# Substitutions in an antibody Fv against a Streptomyces GIY-YIG nuclease family protein

Target, a GIY-YIG nuclease family protein from Streptomyces: MTAPVWSGVVTMTPDRYAALAHLARPWLEEFRCCPLGIDEDSGREERAVYIVVNADGMACYAGRTRPTRLPRRGAAVSRLRQHTASARSKYEEWARCWVLPLQPDTPDEFVDWLERTIQARLGLPRQNRRWRRS

Starting Fv, with VH and VL each numbered sequentially: VH: EVQLVQSGAEVKKPGASVKVSCKASGYTSTFVWIHWVRQAPGQGLEWIGGIFLLGGKTFYRRKFQGRVTMTADTSTSTVYMELSSLRSEDTAVYYCAREEYTDYGLFDYWGQGTLVTVSS VL: DVQVTQSPSSLSASVGDRVTITCRSSQSIYSDGIVIILSWYLHKPGKAPQLLIYETSNRASGVPDRFSGSGSGTDFTLTISSLQPEDFATYYCQQSSGNTSTFGQGTKVEIK

This is the structural model for those sequences.
């Protein structure tokens, strides 16, 4: 029996999401009050910052997408599928994500700042994720 | 310390345009909003619009849409507000204000104000 | 657009009095997913406005303890616990909503 890897620190709520969306407001493409499941195909965003929650609704990961041309299910869910396909603990524990869709022309500096700020506010580790994505 | 220094007073005729500048000194970051607020004689404060410096995104109060343009020159840390088709009702002191970009919108630093007078 | 109504539009008070100014929003916080942030400003003739309170109840740097803010939903209050001679000014509440902002019409505080 394996202990949970992705336990999280804070619960994601609609109010917490709204506060984070406010940080993104100059470049936010649309307000999405509802988290998406890993299998959902409803997204269309080319860029995003996203917050993963586990089965208890605890924020356990936050990340960004790379720009994605013409995405079928949106960049966030597409990125999540890559994550869960590559790691058993993510497949088992990552339940849904809250998506902050960003305009396609959002400056990289802003996306980087937004990701770091969200990670800090949710008590999530920052360094290892950026390191590995380069 | 942050300071916002605005251009000097302007006198204009109805139908003209005015361009007011707001130069930040002491600290130059693009992760800020610069807002424009005016006060006509005997009136309260009125928000006109704002510009987020990183990428130059602008948002205007609906009544000013089509008459106002805000731009930024990040190399000189200067923001401009141009108001066109001036009317006597546009006579006011125009302020720029910086929104501290940490959590939520708050206007923590203000320029000294620029009097714009519109008279025939 | 969010509308903001202040009351009273003016008041007269003596040094040492407790002064209360109210601000009412046409929309509650988080209406339609929009975060609404309420702040209070002091404005004296010939000077730029000065931030007093942000996010309903937080005092800005350098603002005396006699200033306090409170409220929730649609109703918000600025309180000056013991009015001082330098507090003679016009006070404004401000709501930021999405990428736009609105000021109340102002409350002029006059010292008797």
């Amino acid at each position: 029996m394996t202990a949970p890897v992705w336990s999280g620190v804070v619960t994601m709520t609609p109010d917490r999401y709204a506060a984070l969306a406010h940080l993104a407001r100059p470049w936010l493409e649309e307000f999405r009050c509802c988290p998406l499941g890993i299998d959902e195909d409803s997204g269309r965003e080319e860029r995003a910052v996203y917050i993963v929650v586990n089965a208890d609704g605890m924020a356990c990961y936050a990340g960004r997408t790379r720009p994605t041309r013409l995405p079928r299910r949106g960049a966030a869910v597409s990125r999540l599928r890559q994550h869960t396909a590559s790691a058993r603990s993510k497949y088992e524990e990552w339940a849904r994500c809250w998506v902050l869709p960003l305009q396609p022309d959002t400056p990289d500096e802003f996306v980087d700042w937004l990701e770091r700020t969200i990670q800090a506010r949710l008590g999530l580790p920052r360094q290892n994720r950026r390191w590995r994505r380069s | 310390e942050v300071q916002l220094v605005q251009s000097g007073a302007e006198v204009k005729k109805p139908g003209a345009s005015v361009k007011v500048s707001c130069k930040a000194s002491g600290y130059t970051s693009t992760f800020v909003w610069i807002h424009w607020v005016r006060q006509a004689p005997g009136q309260g404060l009125e928000w006109i619009g704002g510009i987020f410096l990183l990428g130059g995104k602008t948002f205007y109060r609906r009544k000013f849409q089509g008459r106002v343009t805000m731009t930024a020159d990040t190399s000189t840390s200067t923001v401009y507000m141009e108001l066109s088709s001036l009317r006597s009702e546009d006579t006011a002191v125009y302020y720029c204000a910086r929104e501290e970009y940490t959590d939520y919108g708050l206007f923590d630093y203000w320029g000294q104000g620029t009097l714009v007078t519109v008279s025939s | 657009d969010v509308q903001v109504t202040q009351s009273p539009s003016s008041l007269s008070a003596s040094v040492g009095d407790r002064v209360t100014i109210t601000c009412r929003s046409s929309q509650s916080i988080y209406s339609d997913g929009i975060v609404i942030i309420l702040s209070w400003y002091l404005h004296k003739p010939g000077k730029a406005p000065q931030l007093l309170i942000y996010e309903t109840s937080n005092r800005a740097s350098g603002v005396p303890d006699r200033f306090s803010g409170s409220g929730s939903g649609t109703d918000f209050t600025l309180t000056i616990s013991s009015l001082q001679p330098e507090d003679f000014a016009t006070y404004y509440c401000q709501q930021s909503s999405g990428n736009t902002s609105t000021f109340g019409q102002g409350t002029k505080v006059e010292i008797k």

All structures were predicted, and the binding outcomes were computed from their interfaces rather than measured.

## 1. VH p.Phe31Trp/p.Leu54Trp

With tryptophan at both VH 31 in CDR-H1 and VH 54 in CDR-H2, the Fv was far less likely to bind, by the model. VH Phe31 had rested against the target's helical Glu109, Phe110 and Trp113, while VH Leu54 touched target Pro107 and Phe110 and made a backbone hydrogen bond to Trp27. The variant could not be placed reliably, perhaps because either indole crowded this patch. The starting design remained the baseline.

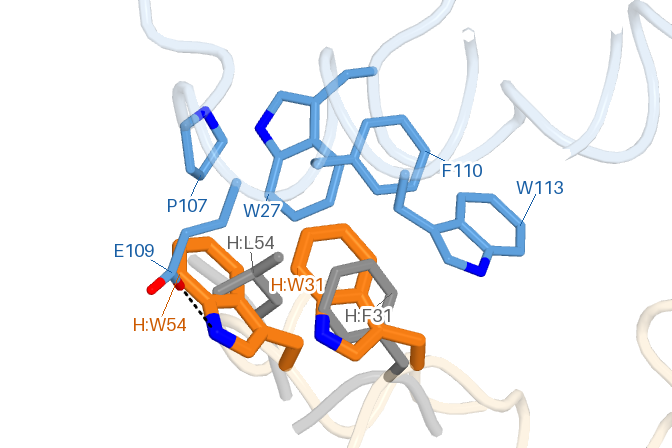
VH p.Phe31Trp/p.Leu54Trp, with old side chains gray, new ones orange, and target Trp27, Pro107, Glu109, Phe110 and Trp113 blue. These views use one predicted model apiece and draw its polar contacts as dashes; the text follows the consensus of the predictions, so the two can differ.

## 2. VH p.Asp103Leu

Replacing VH Asp103 in CDR-H3 with leucine left predicted binding about the same. The aspartate had formed a salt bridge with target Arg121, whereas leucine found no lasting partner. That ion pair apparently contributed little, as often happens when water competes for the charges. The substitution was not kept.

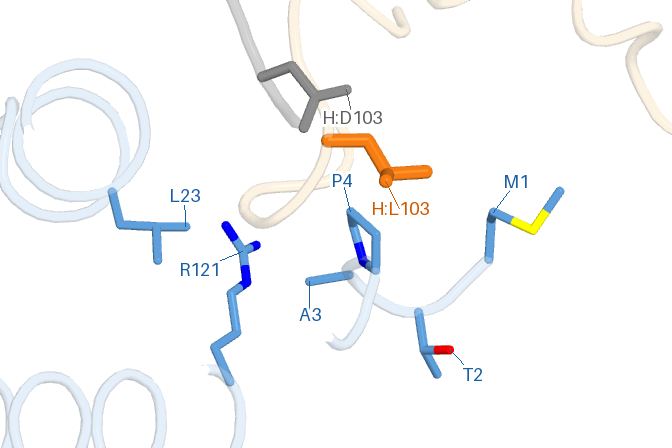
VH p.Asp103Leu with target Leu23, Arg121 and the N-terminal residues Met1 to Pro4.

## 3. VH p.Lys57Asp / VL p.Ile37Val

The variant with aspartate at VH 57 in CDR-H2 and valine at VL 37 in CDR-L1 was predicted to bind much more weakly and was dropped. VH Lys57 had lain against target Trp27 and hydrogen-bonded to Gln103, and VL Ile37 had touched target His22. No dependable pose emerged. Both replacements were shorter and one reversed a charge, so lost reach or altered electrostatics could have been responsible.

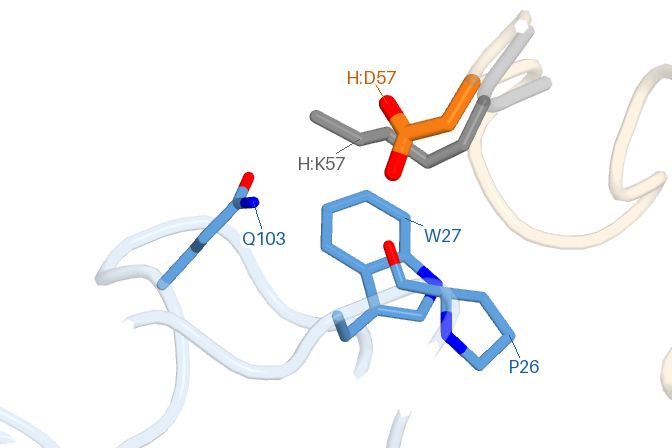
VH p.Lys57Asp, overlaid on the earlier design's pose, with target Pro26, Trp27 and Gln103.

## 4. VL p.Asn99Tyr

Tyrosine in place of VL Asn99 in CDR-L3 made binding far less likely, by the model, and the baseline stood. Asparagine had sat against target Arg25 and hydrogen-bonded to its backbone. With tyrosine the complex became uncertain, suggesting that a large ring did not fit where a compact amide had approached the target's main chain.

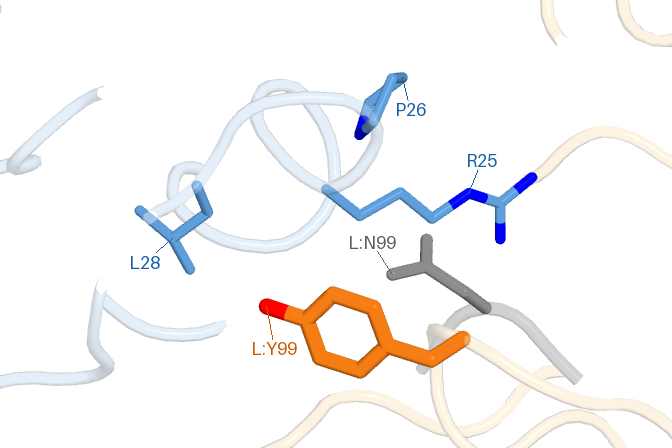
VL p.Asn99Tyr with target Arg25, Pro26 and Leu28.

## 5. VH p.Trp33Glu/p.Phe52Leu/p.Asp103Ala

This variant, carrying glutamate at VH 33, leucine at VH 52 and alanine at VH 103, was predicted to bind more weakly and was set aside. VH Trp33 in CDR-H1 had covered target Arg25 and Pro26, and VH Phe52 in CDR-H2 had met target Pro26, Trp27 and Phe110. The new contacts could not be assigned with confidence. Since variant 2 had tolerated losing the VH Asp103 salt bridge, removal of one or both aromatic side chains was the likelier cause.

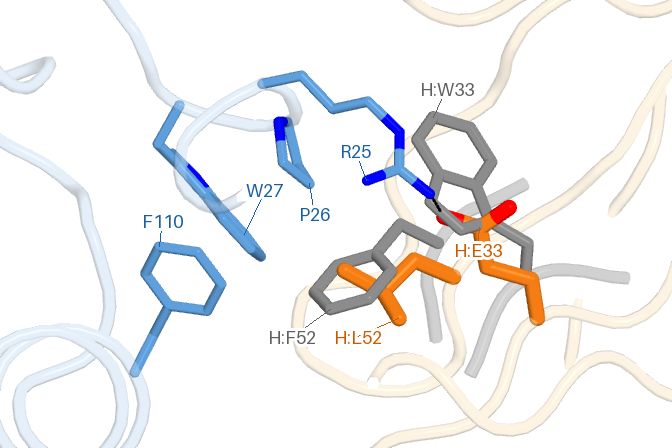
VH p.Trp33Glu/p.Phe52Leu with target Arg25, Pro26, Trp27 and Phe110.

## 6. VH p.Leu54Ser / VL p.Gly98Glu

By the model, serine at VH 54 together with glutamate at VL 98 in CDR-L3 left the Fv much less likely to bind. Neither was retained, and the pose was unresolved. Serine offered little of the nonpolar surface that leucine had presented to target Pro107 and Phe110. Glutamate added bulk where the glycine backbone had hydrogen-bonded to target Arg25. Either change could have disrupted the fit.

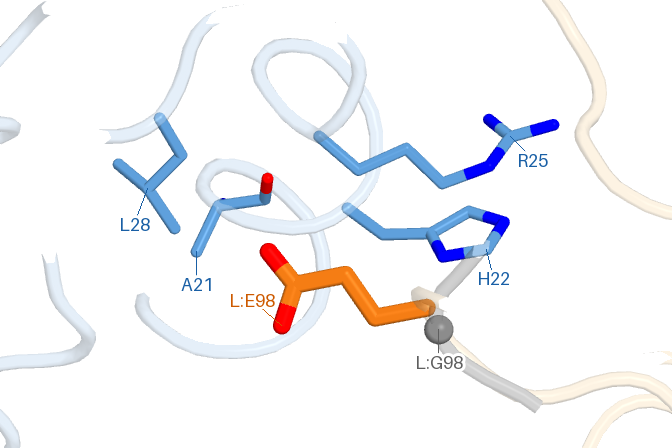
VL p.Gly98Glu, superimposed on the earlier design's pose, with target Ala21, His22, Arg25 and Leu28.

## 7. VH p.Thr30Lys/p.Phe31Ile/p.Gly56Arg

With lysine at VH 30 and isoleucine at VH 31 in CDR-H1, plus arginine at VH 56 in CDR-H2, the Fv was predicted to bind more tightly and became the baseline. VH Ile31 still touched target Trp113 but gave up the phenylalanine's contacts with Glu109 and Phe110. VH positions 30 and 56 had no consistent target partner before or after. Elsewhere, VH Tyr101 gained a hydrogen bond to the backbone of target His22. A smaller residue at VH 31 may have eased the fit, or the added positive charge may have helped, but no substitution was isolated.

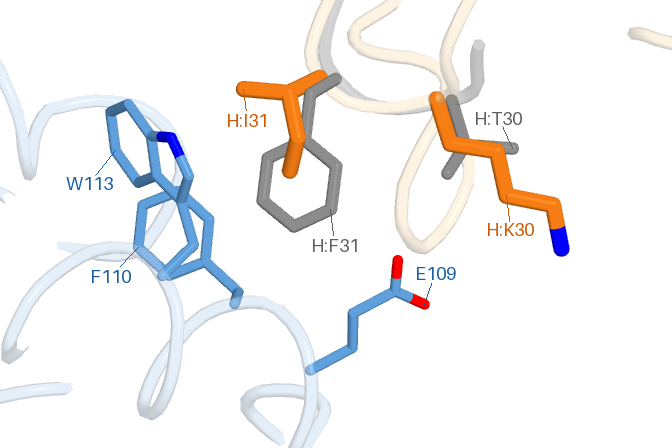
VH p.Thr30Lys/p.Phe31Ile with target Glu109, Phe110 and Trp113.

## 8. VH p.Phe59Trp

The Fv was about as likely to bind, by the model, after VH Phe59 in CDR-H2 became tryptophan. Phenylalanine had rested on target Pro26, which the indole only grazed, and VH Tyr101 lost its hydrogen bond to the target His22 backbone. The larger ring seemed to add no useful surface, and phenylalanine stayed.

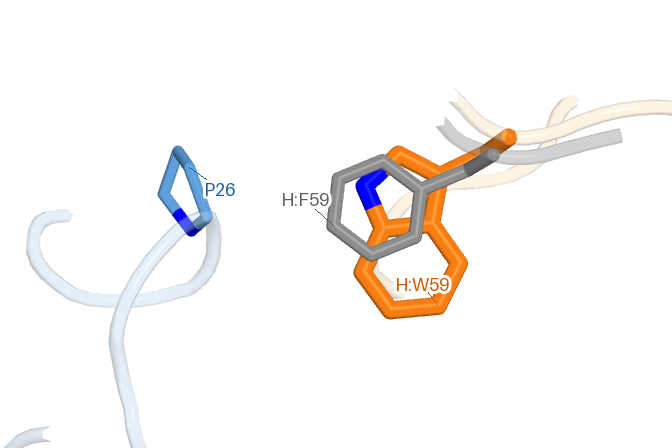
VH p.Phe59Trp with target Pro26.

## 9. VH p.Trp33Leu/p.Leu54Lys

Much weaker binding was predicted for leucine at VH 33 combined with lysine at VH 54, so the baseline was unchanged. The model settled on no clear arrangement. Leucine lacked the broad face that VH Trp33 had offered target Arg25 and Pro26. Lysine put a charge where VH Leu54 had contacted target Pro107, Glu109 and Phe110. Any attraction to that glutamate was apparently insufficient to offset the changes.

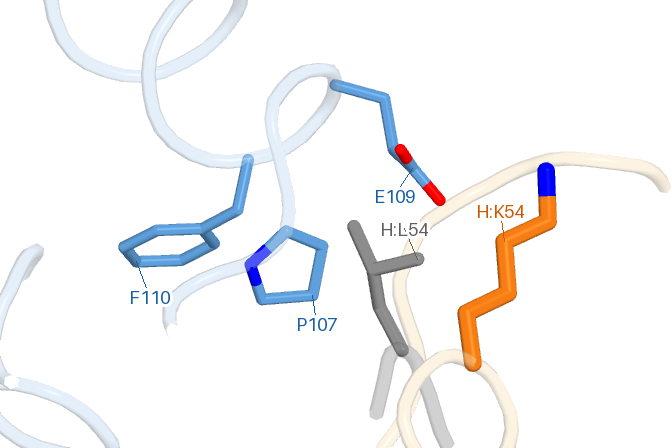
VH p.Leu54Lys with target Pro107, Glu109 and Phe110.

## 10. VH p.Ile31Met / VL p.Gly98Lys/p.Asn99Asp

Methionine at VH 31, with lysine and aspartate at VL 98 and 99, made the Fv less likely to bind, by the model, and was not carried forward. In a shifted pose, VH Met31 reached target Glu109 and Phe110 as well as Trp113. Both VL positions let go of target Arg25: VL Lys98 leaned on target Leu28, and VL Asp99 had no stable partner.

VH Tyr101 exchanged its hydrogen bond to target His22 for one to Arg25, and VL Tyr30 engaged target Pro14 and Asp15. However, target Trp27 lost its contact with VH Phe52 and its backbone hydrogen bond with VH Leu54. The losses along this target loop plausibly outweighed the gains.

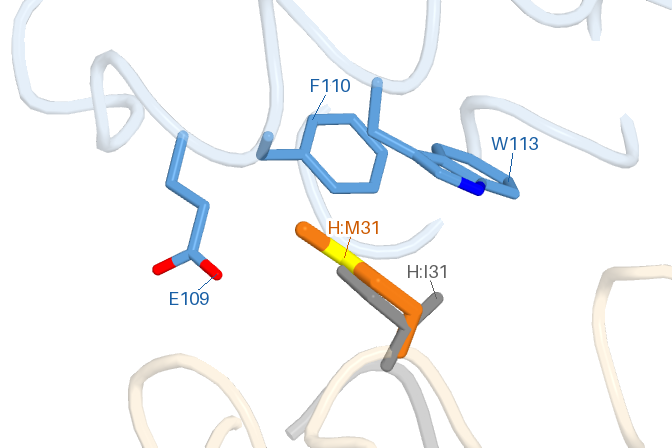
VH p.Ile31Met with target Glu109, Phe110 and Trp113.

## 11. VH p.Glu99Lys

Changing VH Glu99 in CDR-H3 to lysine gave a variant predicted to bind more tightly, which became the baseline. Glutamate had formed a salt bridge with target Arg25, while lysine made no persistent target contact. The Fv moved: VH Tyr101 now lay against target His22 and hydrogen-bonded to it, replacing the bond to its backbone, and VH Asp103 met target Ala120. VH Trp33 parted from target Arg25, and VH Phe59 from target Pro26. The benefit therefore appeared indirect, possibly from better seating of CDR-H3 against the target's helices.

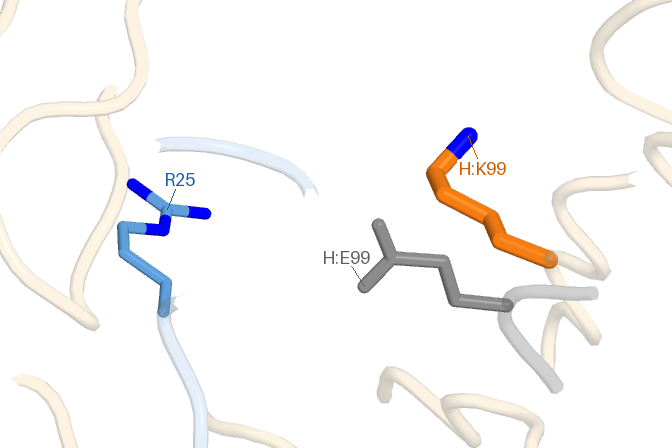
VH p.Glu99Lys with target Arg25.

## 12. VH p.Leu106Ala

Shortening VH Leu106 in CDR-H3 to alanine made binding far less likely, by the model, so leucine was kept. Neither residue consistently touched the target. Even so, the pose changed, separating VH Tyr101 from target His22 and VH Asp103 from target Ala120. Leucine probably supported the loop from within the Fv.

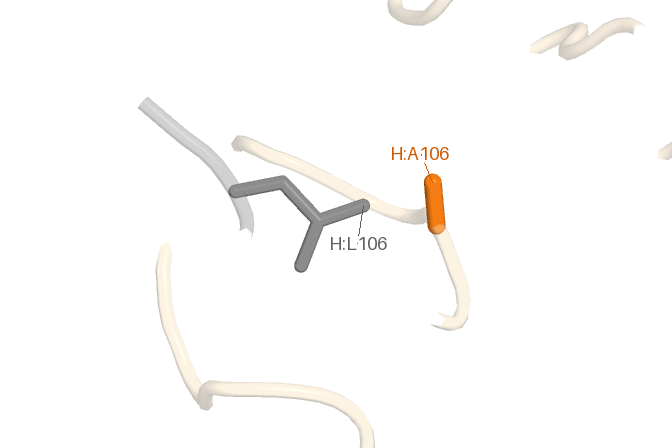
VH p.Leu106Ala, with the old binder overlaid on the new pose and no target residue near enough to draw.

## 13. VL p.Tyr30Gly

Predicted binding was essentially unchanged when VL Tyr30 in CDR-L1 became glycine, and the baseline was retained. Tyrosine had touched target Pro14 and Phe31 and hydrogen-bonded to Pro14 and Asp15, and glycine did none of this. VL Val35 also lost target Ala18 and Phe31, and VH Tyr101 no longer lay against target His22. New contacts may have compensated: VL Asp32 formed a salt bridge with target Arg25, VL Ile34 reached target Phe31, and VH Phe59 returned to target Pro26.

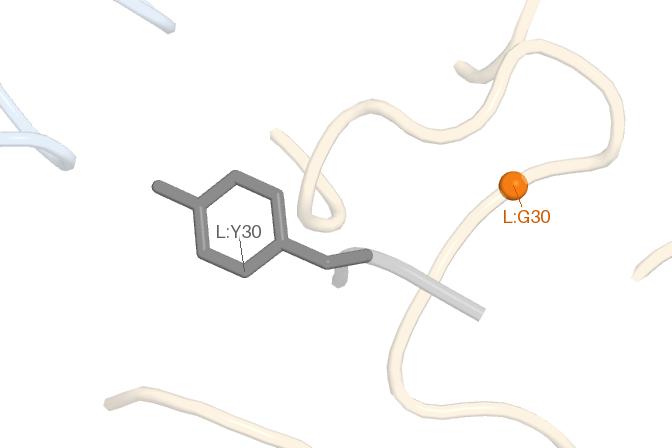
VL p.Tyr30Gly, with the old binder superimposed on the new pose and no target residue within drawing range.

## 14. VH p.Phe107Asp / VL p.Ile36Val

The Fv with aspartate at VH 107 in CDR-H3 and valine at VL 36 in CDR-L1 was more likely to bind, by the model, and was adopted as the baseline. Neither position held a steady contact with the target before or after. Elsewhere, VH Ile31 gained target Phe110, VH Trp33 regained target Arg25 and VH Phe59 regained target Pro26, while VL Val35 left target Ala18. Altered loop support was a possible explanation, but the contacts did not reveal which substitution mattered.

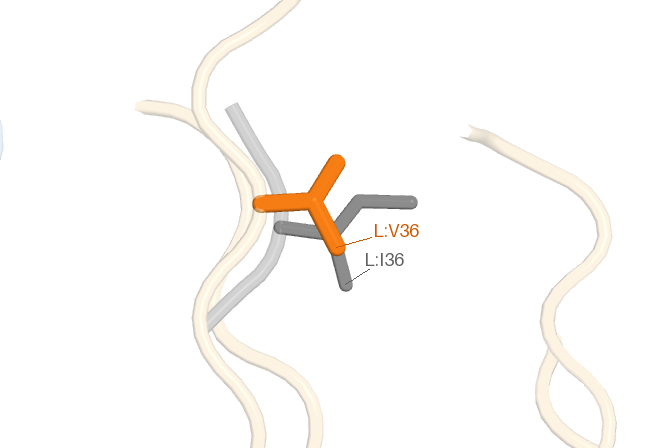
VL p.Ile36Val, with no target residue close enough to show.

## 15. VH p.Gly55Glu / VL p.Gly98Ala

Glutamate at VH 55 in CDR-H2 and alanine at VL 98 were together predicted to leave binding about as tight as before, and neither was kept. VH Glu55 lay against target Trp27 and Pro107, where glycine had only brushed Trp27. VL Ala98 skimmed target Arg25 without the glycine's backbone hydrogen bond. VH Leu54 traded its hydrogen bond to target Trp27 for packing, and VH Lys57 switched its hydrogen bond from target Gln103 to the Pro26 backbone. Gains and losses seemed to cancel.

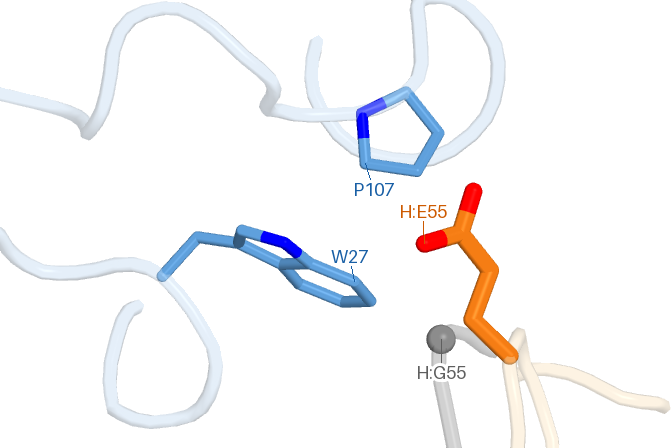
VH p.Gly55Glu with target Trp27 and Pro107.

## 16. VH p.Phe52Ile

With isoleucine replacing VH Phe52 in CDR-H2, the Fv was predicted to bind more weakly, and the baseline held. Isoleucine still touched target Pro26, Trp27 and Phe110, but VH Leu54 lost its backbone hydrogen bond to target Trp27, VH Trp33 moved from target Arg25 to Trp113, and VL Ile29 left target Pro14. New hydrogen bonds from VH Lys57 and VL Asn99 to the target backbone did not compensate. Consistent with variant 5, a flat ring seemed to suit this site better than a branched aliphatic side chain.

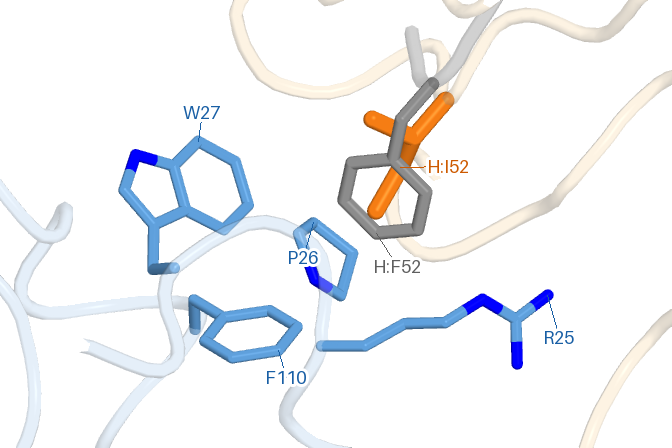
VH p.Phe52Ile with target Arg25, Pro26, Trp27 and Phe110.

## The final design and what the target favored

Variant 14 was the best overall, carrying VH p.Thr30Lys/p.Phe31Ile/p.Gly56Arg/p.Glu99Lys/p.Phe107Asp and VL p.Ile36Val. It was predicted to bind far more tightly than the starting Fv, with a confidently modelled interface.

Final sequence: VH: EVQLVQSGAEVKKPGASVKVSCKASGYTSKIVWIHWVRQAPGQGLEWIGGIFLLGRKTFYRRKFQGRVTMTADTSTSTVYMELSSLRSEDTAVYYCARKEYTDYGLDDYWGQGTLVTVSS VL: DVQVTQSPSSLSASVGDRVTITCRSSQSIYSDGIVVILSWYLHKPGKAPQLLIYETSNRASGVPDRFSGSGSGTDFTLTISSLQPEDFATYYCQQSSGNTSTFGQGTKVEIK

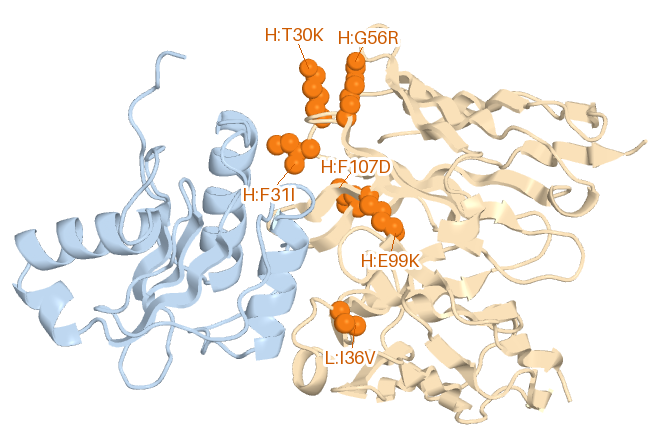
The whole final complex, with the target pale blue, the binder pale orange and side chains that differ from the start as orange spheres.

The predictions favored aromatic and nonpolar cover over the target's Arg25–Pro26–Trp27 loop and neighboring Phe110 and Trp113. VH Trp33, Phe52 and Phe59 supplied rings, with the most direct evidence for needing one at VH 52. VH Ile31 and Leu54 supplied medium-sized hydrophobic groups, and the long VH Lys57 reached target Gln103. Beside the same loop, small residues were preferred at VL 98 and 99, ending as glycine and asparagine.

Target His22 was surrounded by VH Tyr101, which offered both a ring and a hydrogen bond, and by the aliphatic VL Val35 and Ile37. VL Ile29 and Tyr30 covered target Pro14, and VL Glu55 paired with target Arg121. Behind the contact surface, the model preferred lysine to glutamate at VH 99 and leucine to alanine at VH 106, while VH 103 and VL 30 each tolerated a substitution that removed their contacts.

The predictions argued against a bulky ring at VL 99, an aliphatic replacement at VH 52 and truncation of VH Leu106. Replacing VH Trp33, Leu54 or Lys57, or putting a charge at VL 98, was also disfavored, although those changes were seen only in combinations.